# Mutational analysis of a minibinder against CarD

The target was the RNA polymerase-binding transcription factor CarD, from Bacillota.

Target sequence: MFNVGDKVVYPMHGAGIIESIEEREVLGEISQYYVMHLPVGNMKLFIPLKNVENLGLRQVISPSMVKDVLEVLKTKDTATTLAWNRRYRANLEKIKSGHNILFEVANVVRSLAQRESEKGLSTGEKKMYENACQILISELVLTEGSEEAAVRQWVSKALA

Starting binder sequence: MTYKEEGREVVREQIEEGGPDLPEDIRRAAEEGLKKLEKTEDEDTQAIILSYLYVLYFSWELAREQ

Co-folded model of the target and the binder:
């Protein structure tokens, strides 16, 4: 159960703030919803309270873990010989995990960034990279209370 | 990204991930939800419909993992 003002992660979509708890009638049923604003992407979501445990929402990481996340981005991925389709599916599963931790998302960002610099990304991989970056950046923005542009620079420097 | 663009992507992913095992009632509900999203201009209603599409997808994924 979350409170108004809580900074939470919605799997696959990123981090946002619970702005309110509202009662809405949807499809003839009155239910209570968390109203969550995701500042990266400027999106609003209505999350049914009855489903919140099944959707895998979690609190953002502690600020003390931010350095460790950025260190994942610096790790060189030099030993993989996996076929393209296996790499694509493995990365997709990490992003789609309902209980993924930010370190797994950071691993996806690092791997795709290195692939882009070496060989380029497919259209599907570019979309996956953008999505993984949005998730990573949104959580870091909310964990640190920092501007999106500053966090994007931290990530870019770590990947350089 | 707009709510309509995100809804199209979510439904596409549900159909791709479900493949031949996706229950017909879930496929139909996802497609009907997307049609309603496409026709709605009220942003709060769009956000609610998109949130419904996410719940539908995650509920299916959870059932498969059991």

All structures and binding outcomes described here were computed rather than measured.

## Helix 3 and its surroundings

The first round introduced I48F+S51N+F58L into binder helix 3. I48 had rested against CarD V26 and F46, S51 had hydrogen-bonded to the CarD F46 backbone, and F58 had covered CarD Y10, P11, M12 and L55. In this variant, predicted recognition was poorer than in the starting design, which remained the parent sequence. No reliable binding mode emerged to explain why.

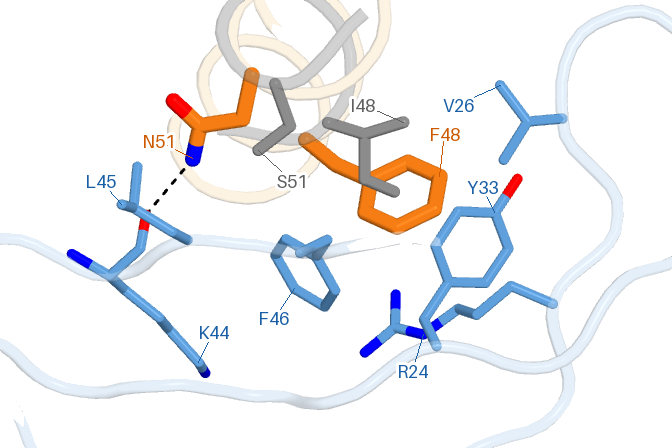
I48F+S51N near CarD V26 and F46, with old side chains gray, new ones orange and target residues blue. Only one of the repeated predictions is pictured each time, with dashes for its possible hydrogen bonds; the description keeps to bonds found in a majority of the models.

Round 2 tested K36L+Y57F+F58M. K36 had grazed CarD L27, Y57 had hydrogen-bonded to CarD K96, and F58 had covered the patch around CarD M12. Modelled with the target, the variant seemed about as good a binder as the parent sequence and was not kept. Its placement was too uncertain to assign contacts.

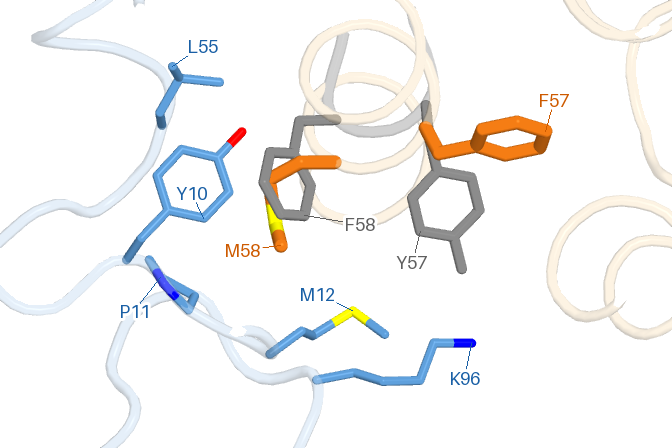
Y57F+F58M beside CarD M12, L55 and K96.

Round 3 made the single mutation E61R, where glutamate had lacked a stable partner. This appeared to leave predicted affinity higher, and it was carried forward. R61 formed a salt bridge with CarD E93 and lay against CarD K96, hydrogen-bonding to its backbone. A long, positive side chain probably suited the acidic neighbour better than glutamate had.

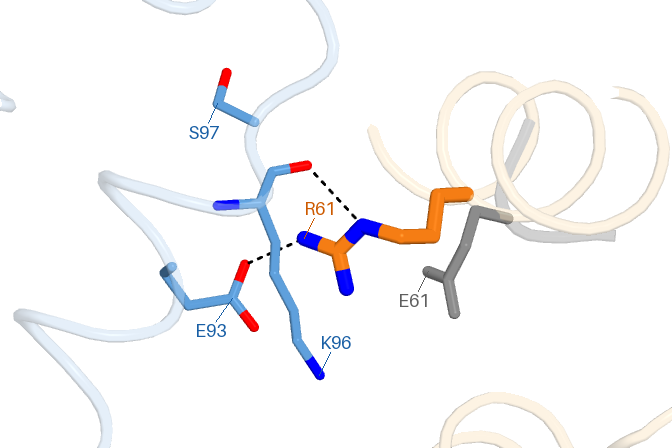
E61R with CarD E93, K96 and S97.

Round 4 combined D44E+Y54I+V55A+F58Q. D44 had formed salt bridges with CarD R24 and K44, and Y54 had contacted CarD Y10 and H13. V55 had met CarD P48, N51 and L55, and F58 had met CarD P11, M12 and L55. The net result was improved predicted binding, and all four mutations were retained. The binder shifted, with E44 keeping both salt bridges, I54 only brushing CarD H13 and A55 still meeting CarD P48 and L55. Q58 hydrogen-bonded to the CarD K96 backbone, which a phenylalanine side chain cannot do, although no mutation could be credited alone.

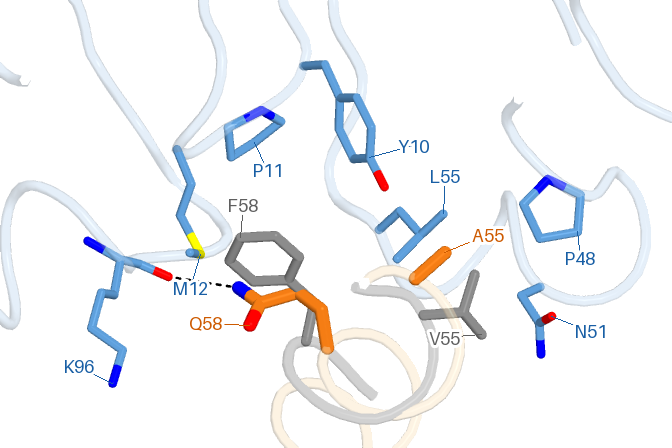
V55A+F58Q among CarD P48, L55 and K96.

In round 5, I48V shortened a side chain lying against CarD R24, V26 and F46. Predicted recognition improved over the parent sequence, and valine was kept. V48 still met CarD R24 and F46 but gained no partner, so the contacts did not explain the improvement.

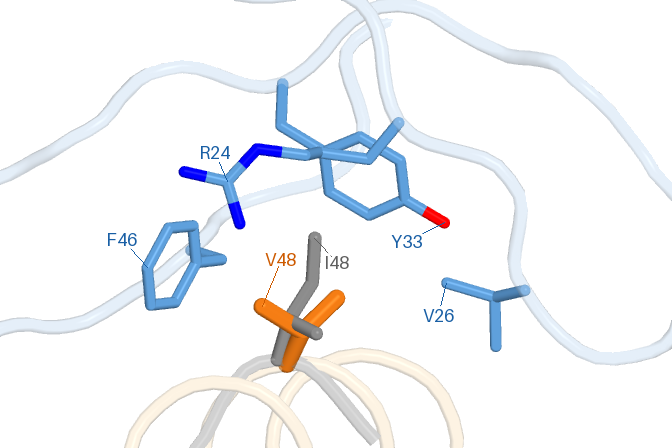
I48V beside CarD R24, V26 and F46.

Round 6 introduced T45E+A47I+L62Y. T45 had made no lasting contact, A47 had touched CarD F46, and L62 had touched CarD L55 and G98. The modelled variant was seemingly a stronger binder and became the parent sequence. E45 skimmed CarD E25, I47 stayed on CarD F46, and Y62 lay over CarD N54 and G56. The larger side chains may together have fitted the surface more closely.

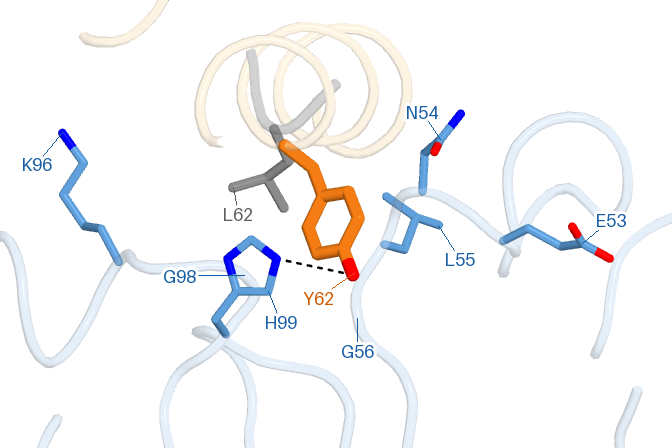
L62Y near CarD N54, L55, G56 and G98.

## The CarD strands and the L27 loop

Round 7 tested G33Y+E44R+I47N. G33 had grazed CarD L27, E44 had paired with CarD R24 and K44, and I47 had rested on CarD F46. These mutations appeared to leave predicted affinity far lower and were discarded. No dependable complex was obtained, but charge repulsion at position 44 and lost hydrophobic contact at 47 were plausible contributors.

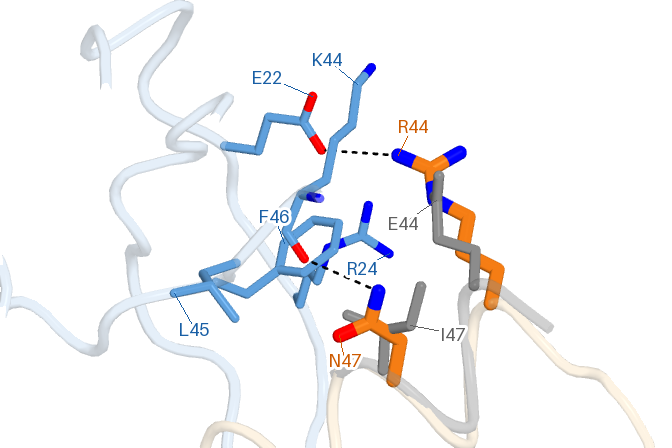
E44R+I47N with CarD R24, K44 and F46.

Round 8 placed A29I in helix 2, where alanine had lightly touched CarD L27. On balance, predicted binding was unaffected, and the parent sequence stood. I29 made the same marginal contact, suggesting that its extra bulk went unused.

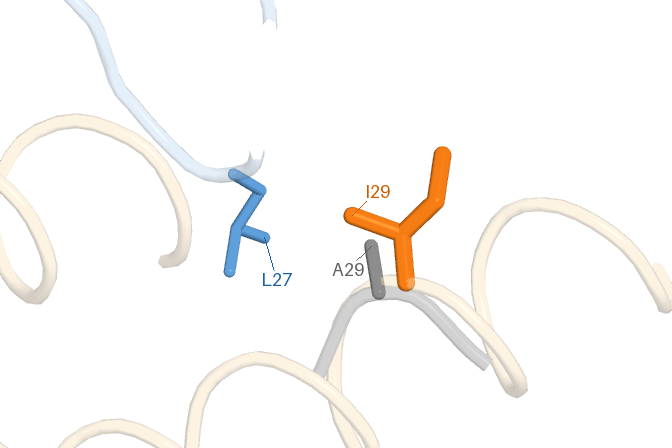
A29I near CarD L27.

Round 9 combined Y3W+A29L+S51E+R61A. Y3 had contacted CarD M43 and L45, A29 had brushed CarD L27, S51 had bonded to the CarD F46 backbone, and R61 had paired with CarD E93. Predicted recognition was far poorer than in the parent sequence, which was retained. W3 met CarD H13 and M43, L29 met CarD L27, and E51 hydrogen-bonded to CarD Y10 and H13. These contacts apparently could not offset losing the backbone bond at position 51 and the salt bridge at 61.

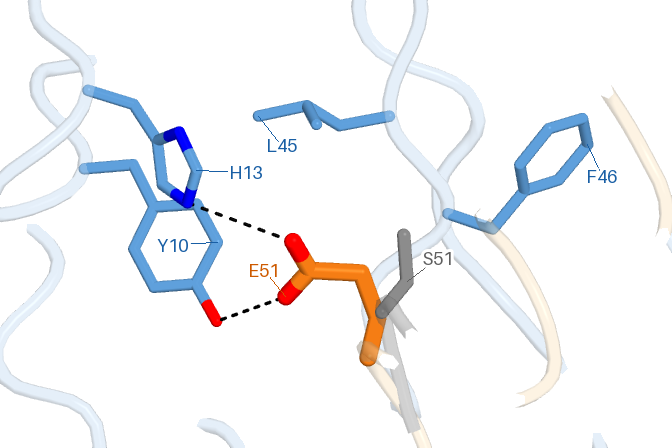
S51E among CarD Y10, H13, L45 and F46.

## The margins of the interface

Round 10 made Y57Q+S59A+E65A near the binder's C-terminus. Y57 had by then no regular partner, S59 had touched CarD N51, and E65 had sat near the similarly charged CarD E93. In the modelled complex the variant seemed a stronger binder, and it was adopted. Q57 remained unengaged, A59 brushed CarD N54 and L55, and A65 settled against CarD H99. Relief of repulsion may have helped, even though binder R61 lost its salt bridge.

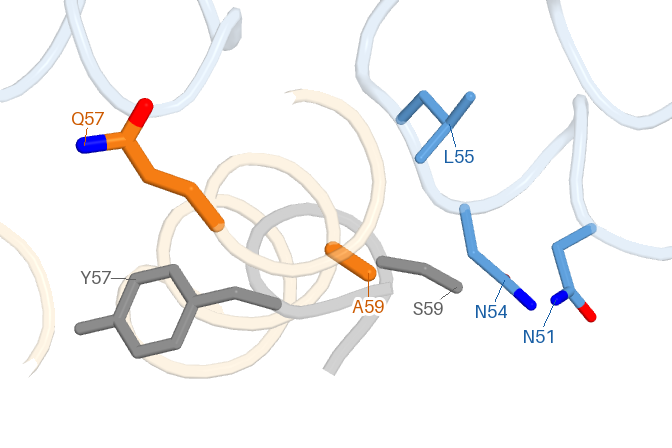
Y57Q+S59A with CarD N51, N54 and L55.

Round 11 tested I26V+E32R+I49L. Neither isoleucine had consistently reached the target, while E32 had grazed CarD L27. The mutations seemed to leave predicted affinity about where it was and were not retained. R32 lay against CarD L27 and bonded to its backbone, L49 skimmed CarD V26, and binder V26 stayed unengaged. Binder Q58 lost its bond to the CarD K96 backbone, perhaps cancelling any gain.

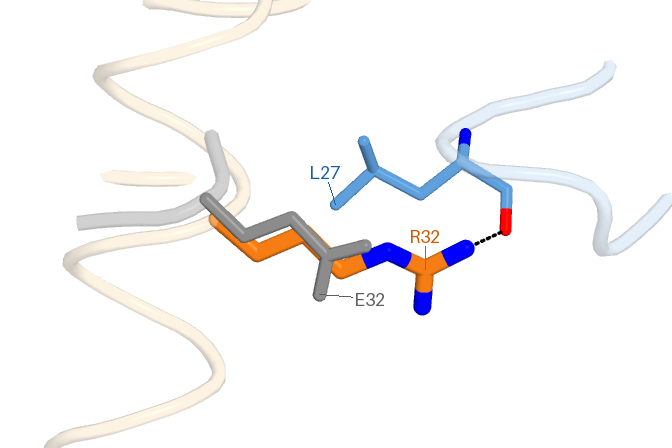
E32R beside CarD L27.

## The two ends of helix 3 and neighbouring helix 2

Round 12 introduced E44M+A55S+Q58N. E44 had paired with CarD R24 and K44, A55 had met CarD P48 and L55, and Q58 had hydrogen-bonded to the backbone of CarD L55, K96 and S97. Overall, predicted binding was essentially unchanged, and the parent sequence was kept. The salt bridges at 44 and backbone bonds at 58 disappeared, while S55 retained CarD P48 and N58 touched CarD Y10 and P11. Compensation may have come from M44 resting on CarD K44 and F46, and from a new salt bridge between binder R64 and CarD E93.

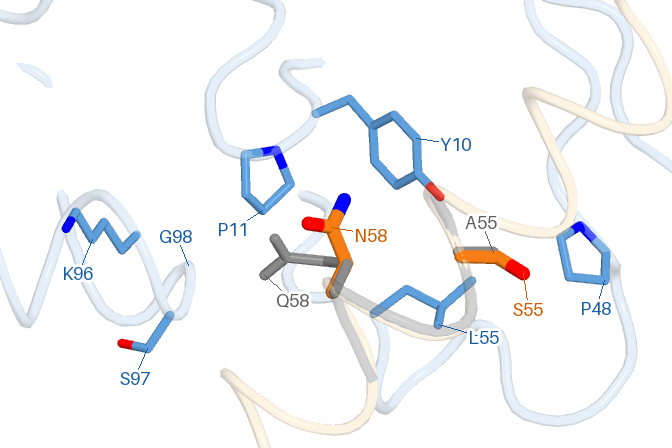
A55S+Q58N among CarD Y10, P11, P48 and L55.

Round 13 changed that same backbone-bonding glutamine alone, through Q58W. Predicted recognition was far poorer than in the parent sequence, so glutamine stayed. W58 contacted CarD P11, M12, K96 and S97 without those hydrogen bonds. Because the asparagine variant had also lacked them, the bulk of tryptophan probably contributed to the loss.

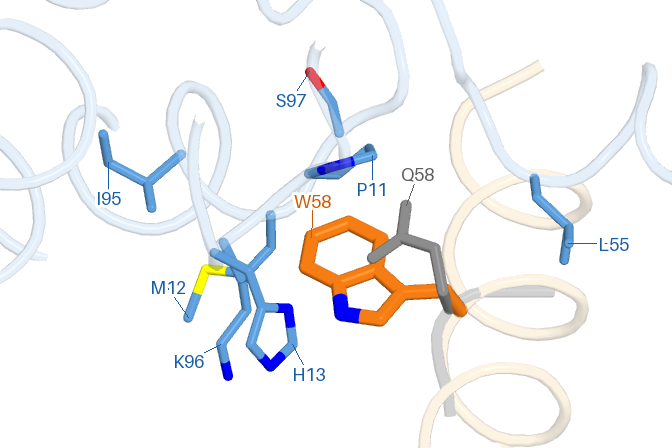
Q58W with CarD P11, M12, K96 and S97.

Round 14 isolated E32R, replacing the glutamate that had brushed CarD L27. Modelled with the target, this variant seemed no different as a binder and was set aside. R32 also made only glancing contact, suggesting that charge mattered little here.

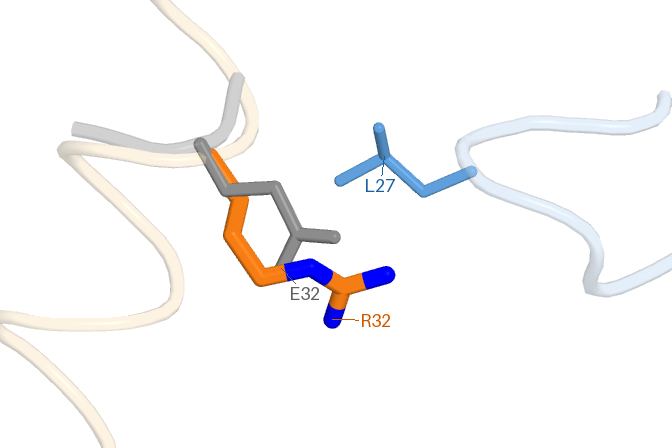
E32R near CarD L27.

Round 15 combined E44A+V48A+I54V+A59E. E44 had paired with CarD R24 and K44, and V48 had met CarD R24 and F46. I54 had rested on CarD Y10 and H13, and A59 had skimmed CarD N54 and L55. The combination appeared to lower predicted affinity and was dropped. A48 met CarD V26 and F46, V54 kept its partners, and E59 hydrogen-bonded to CarD N51. A44 lost the salt bridges without supplying methionine's packing, a possible cause alongside the loss of some backbone bonds from binder Q58.

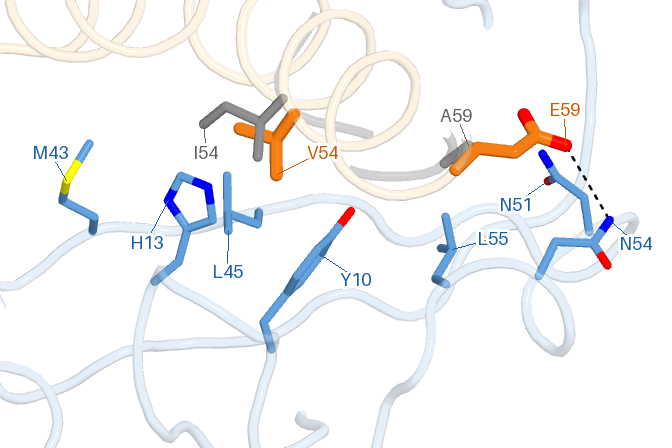
I54V+A59E with CarD Y10, H13, N51 and N54.

Round 16 tested E32S+G33K+E44L+Q58A. E32 and G33 had bordered CarD L27, E44 had bridged to CarD R24 and K44, and Q58 had bonded to the target backbone. The outcome was much poorer predicted binding, and the parent sequence stood. The variant could not be placed reliably, although removing polar contacts at both 44 and 58 may have gone uncompensated here.

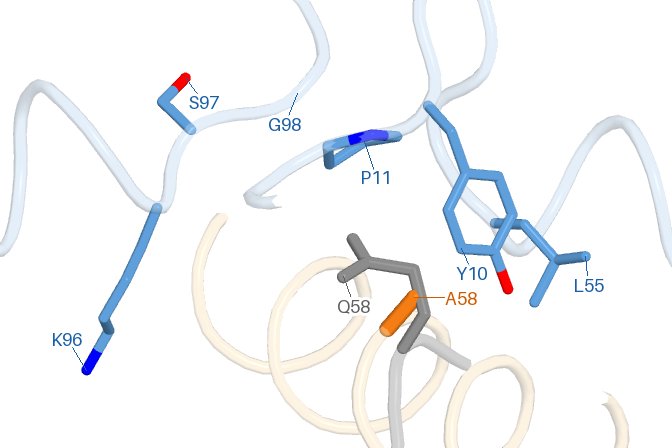
Q58A beside CarD L55, K96 and S97.

Round 17 introduced S51G+I54R+A55Y+Y62A. S51 had bonded to the CarD F46 backbone, I54 had met CarD Y10 and H13, A55 had met CarD P48 and L55, and Y62 had spanned CarD N54, L55, G56 and H99. Predicted recognition was far poorer than in the parent sequence, and the variant was rejected. R54 hydrogen-bonded to CarD H13 and Y55 kept alanine's partners, but G51 and A62 scarcely reached the target. Those lost contacts, and glycine's tendency to destabilise helices, were plausible causes.

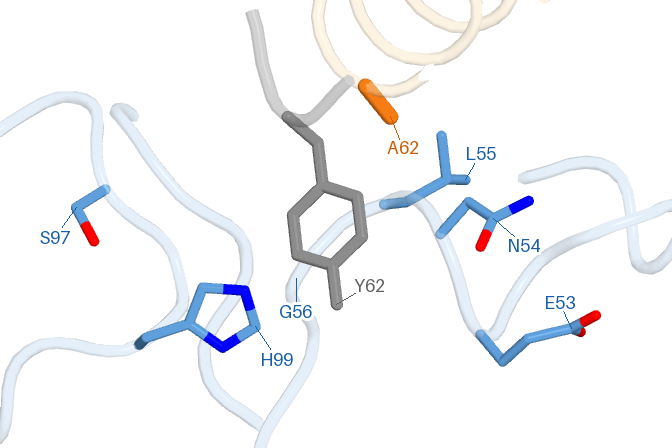
Y62A near CarD N54, G56 and H99.

## The interface as a whole

The best design came from round 10 and was predicted to bind far better than the starting design, with a confidently modelled interface. It carried D44E+T45E+A47I+I48V+Y54I+V55A+Y57Q+F58Q+S59A+E61R+L62Y+E65A.

Final binder sequence: MTYKEEGREVVREQIEEGGPDLPEDIRRAAEEGLKKLEKTEDEEEQIVILSYLIALQQAWRYARAQ

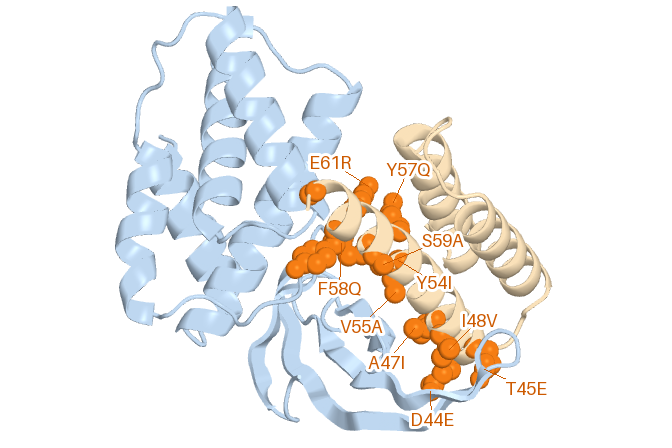
The final complex, with CarD pale blue, the binder pale orange and side chains that differ from the start as orange spheres.

The predictions favoured an interface carried by helix 3. At its beginning, they favoured glutamate at 44, facing CarD R24 and K44, with aliphatic residues at 47 and 48 against CarD F46. Methionine at 44 was tolerated in one combination. In the middle, they favoured serine at 51, bonded to the target backbone, with isoleucine at 54 against CarD Y10 and H13 and alanine at 55 against CarD P48 and L55. Toward the end, they favoured glutamine at 58 for backbone hydrogen bonds, tyrosine at 62 across the target loops, and arginine at 61 and alanine at 65 in place of glutamates near CarD E93. Single mutations in helix 2 offered no predicted gain.

The clearest substitution to avoid was tryptophan at 58. Replacing S51, reversing the charge at 44 and truncating Y62 also accompanied poorer predicted binding, although each was tested only alongside other mutations.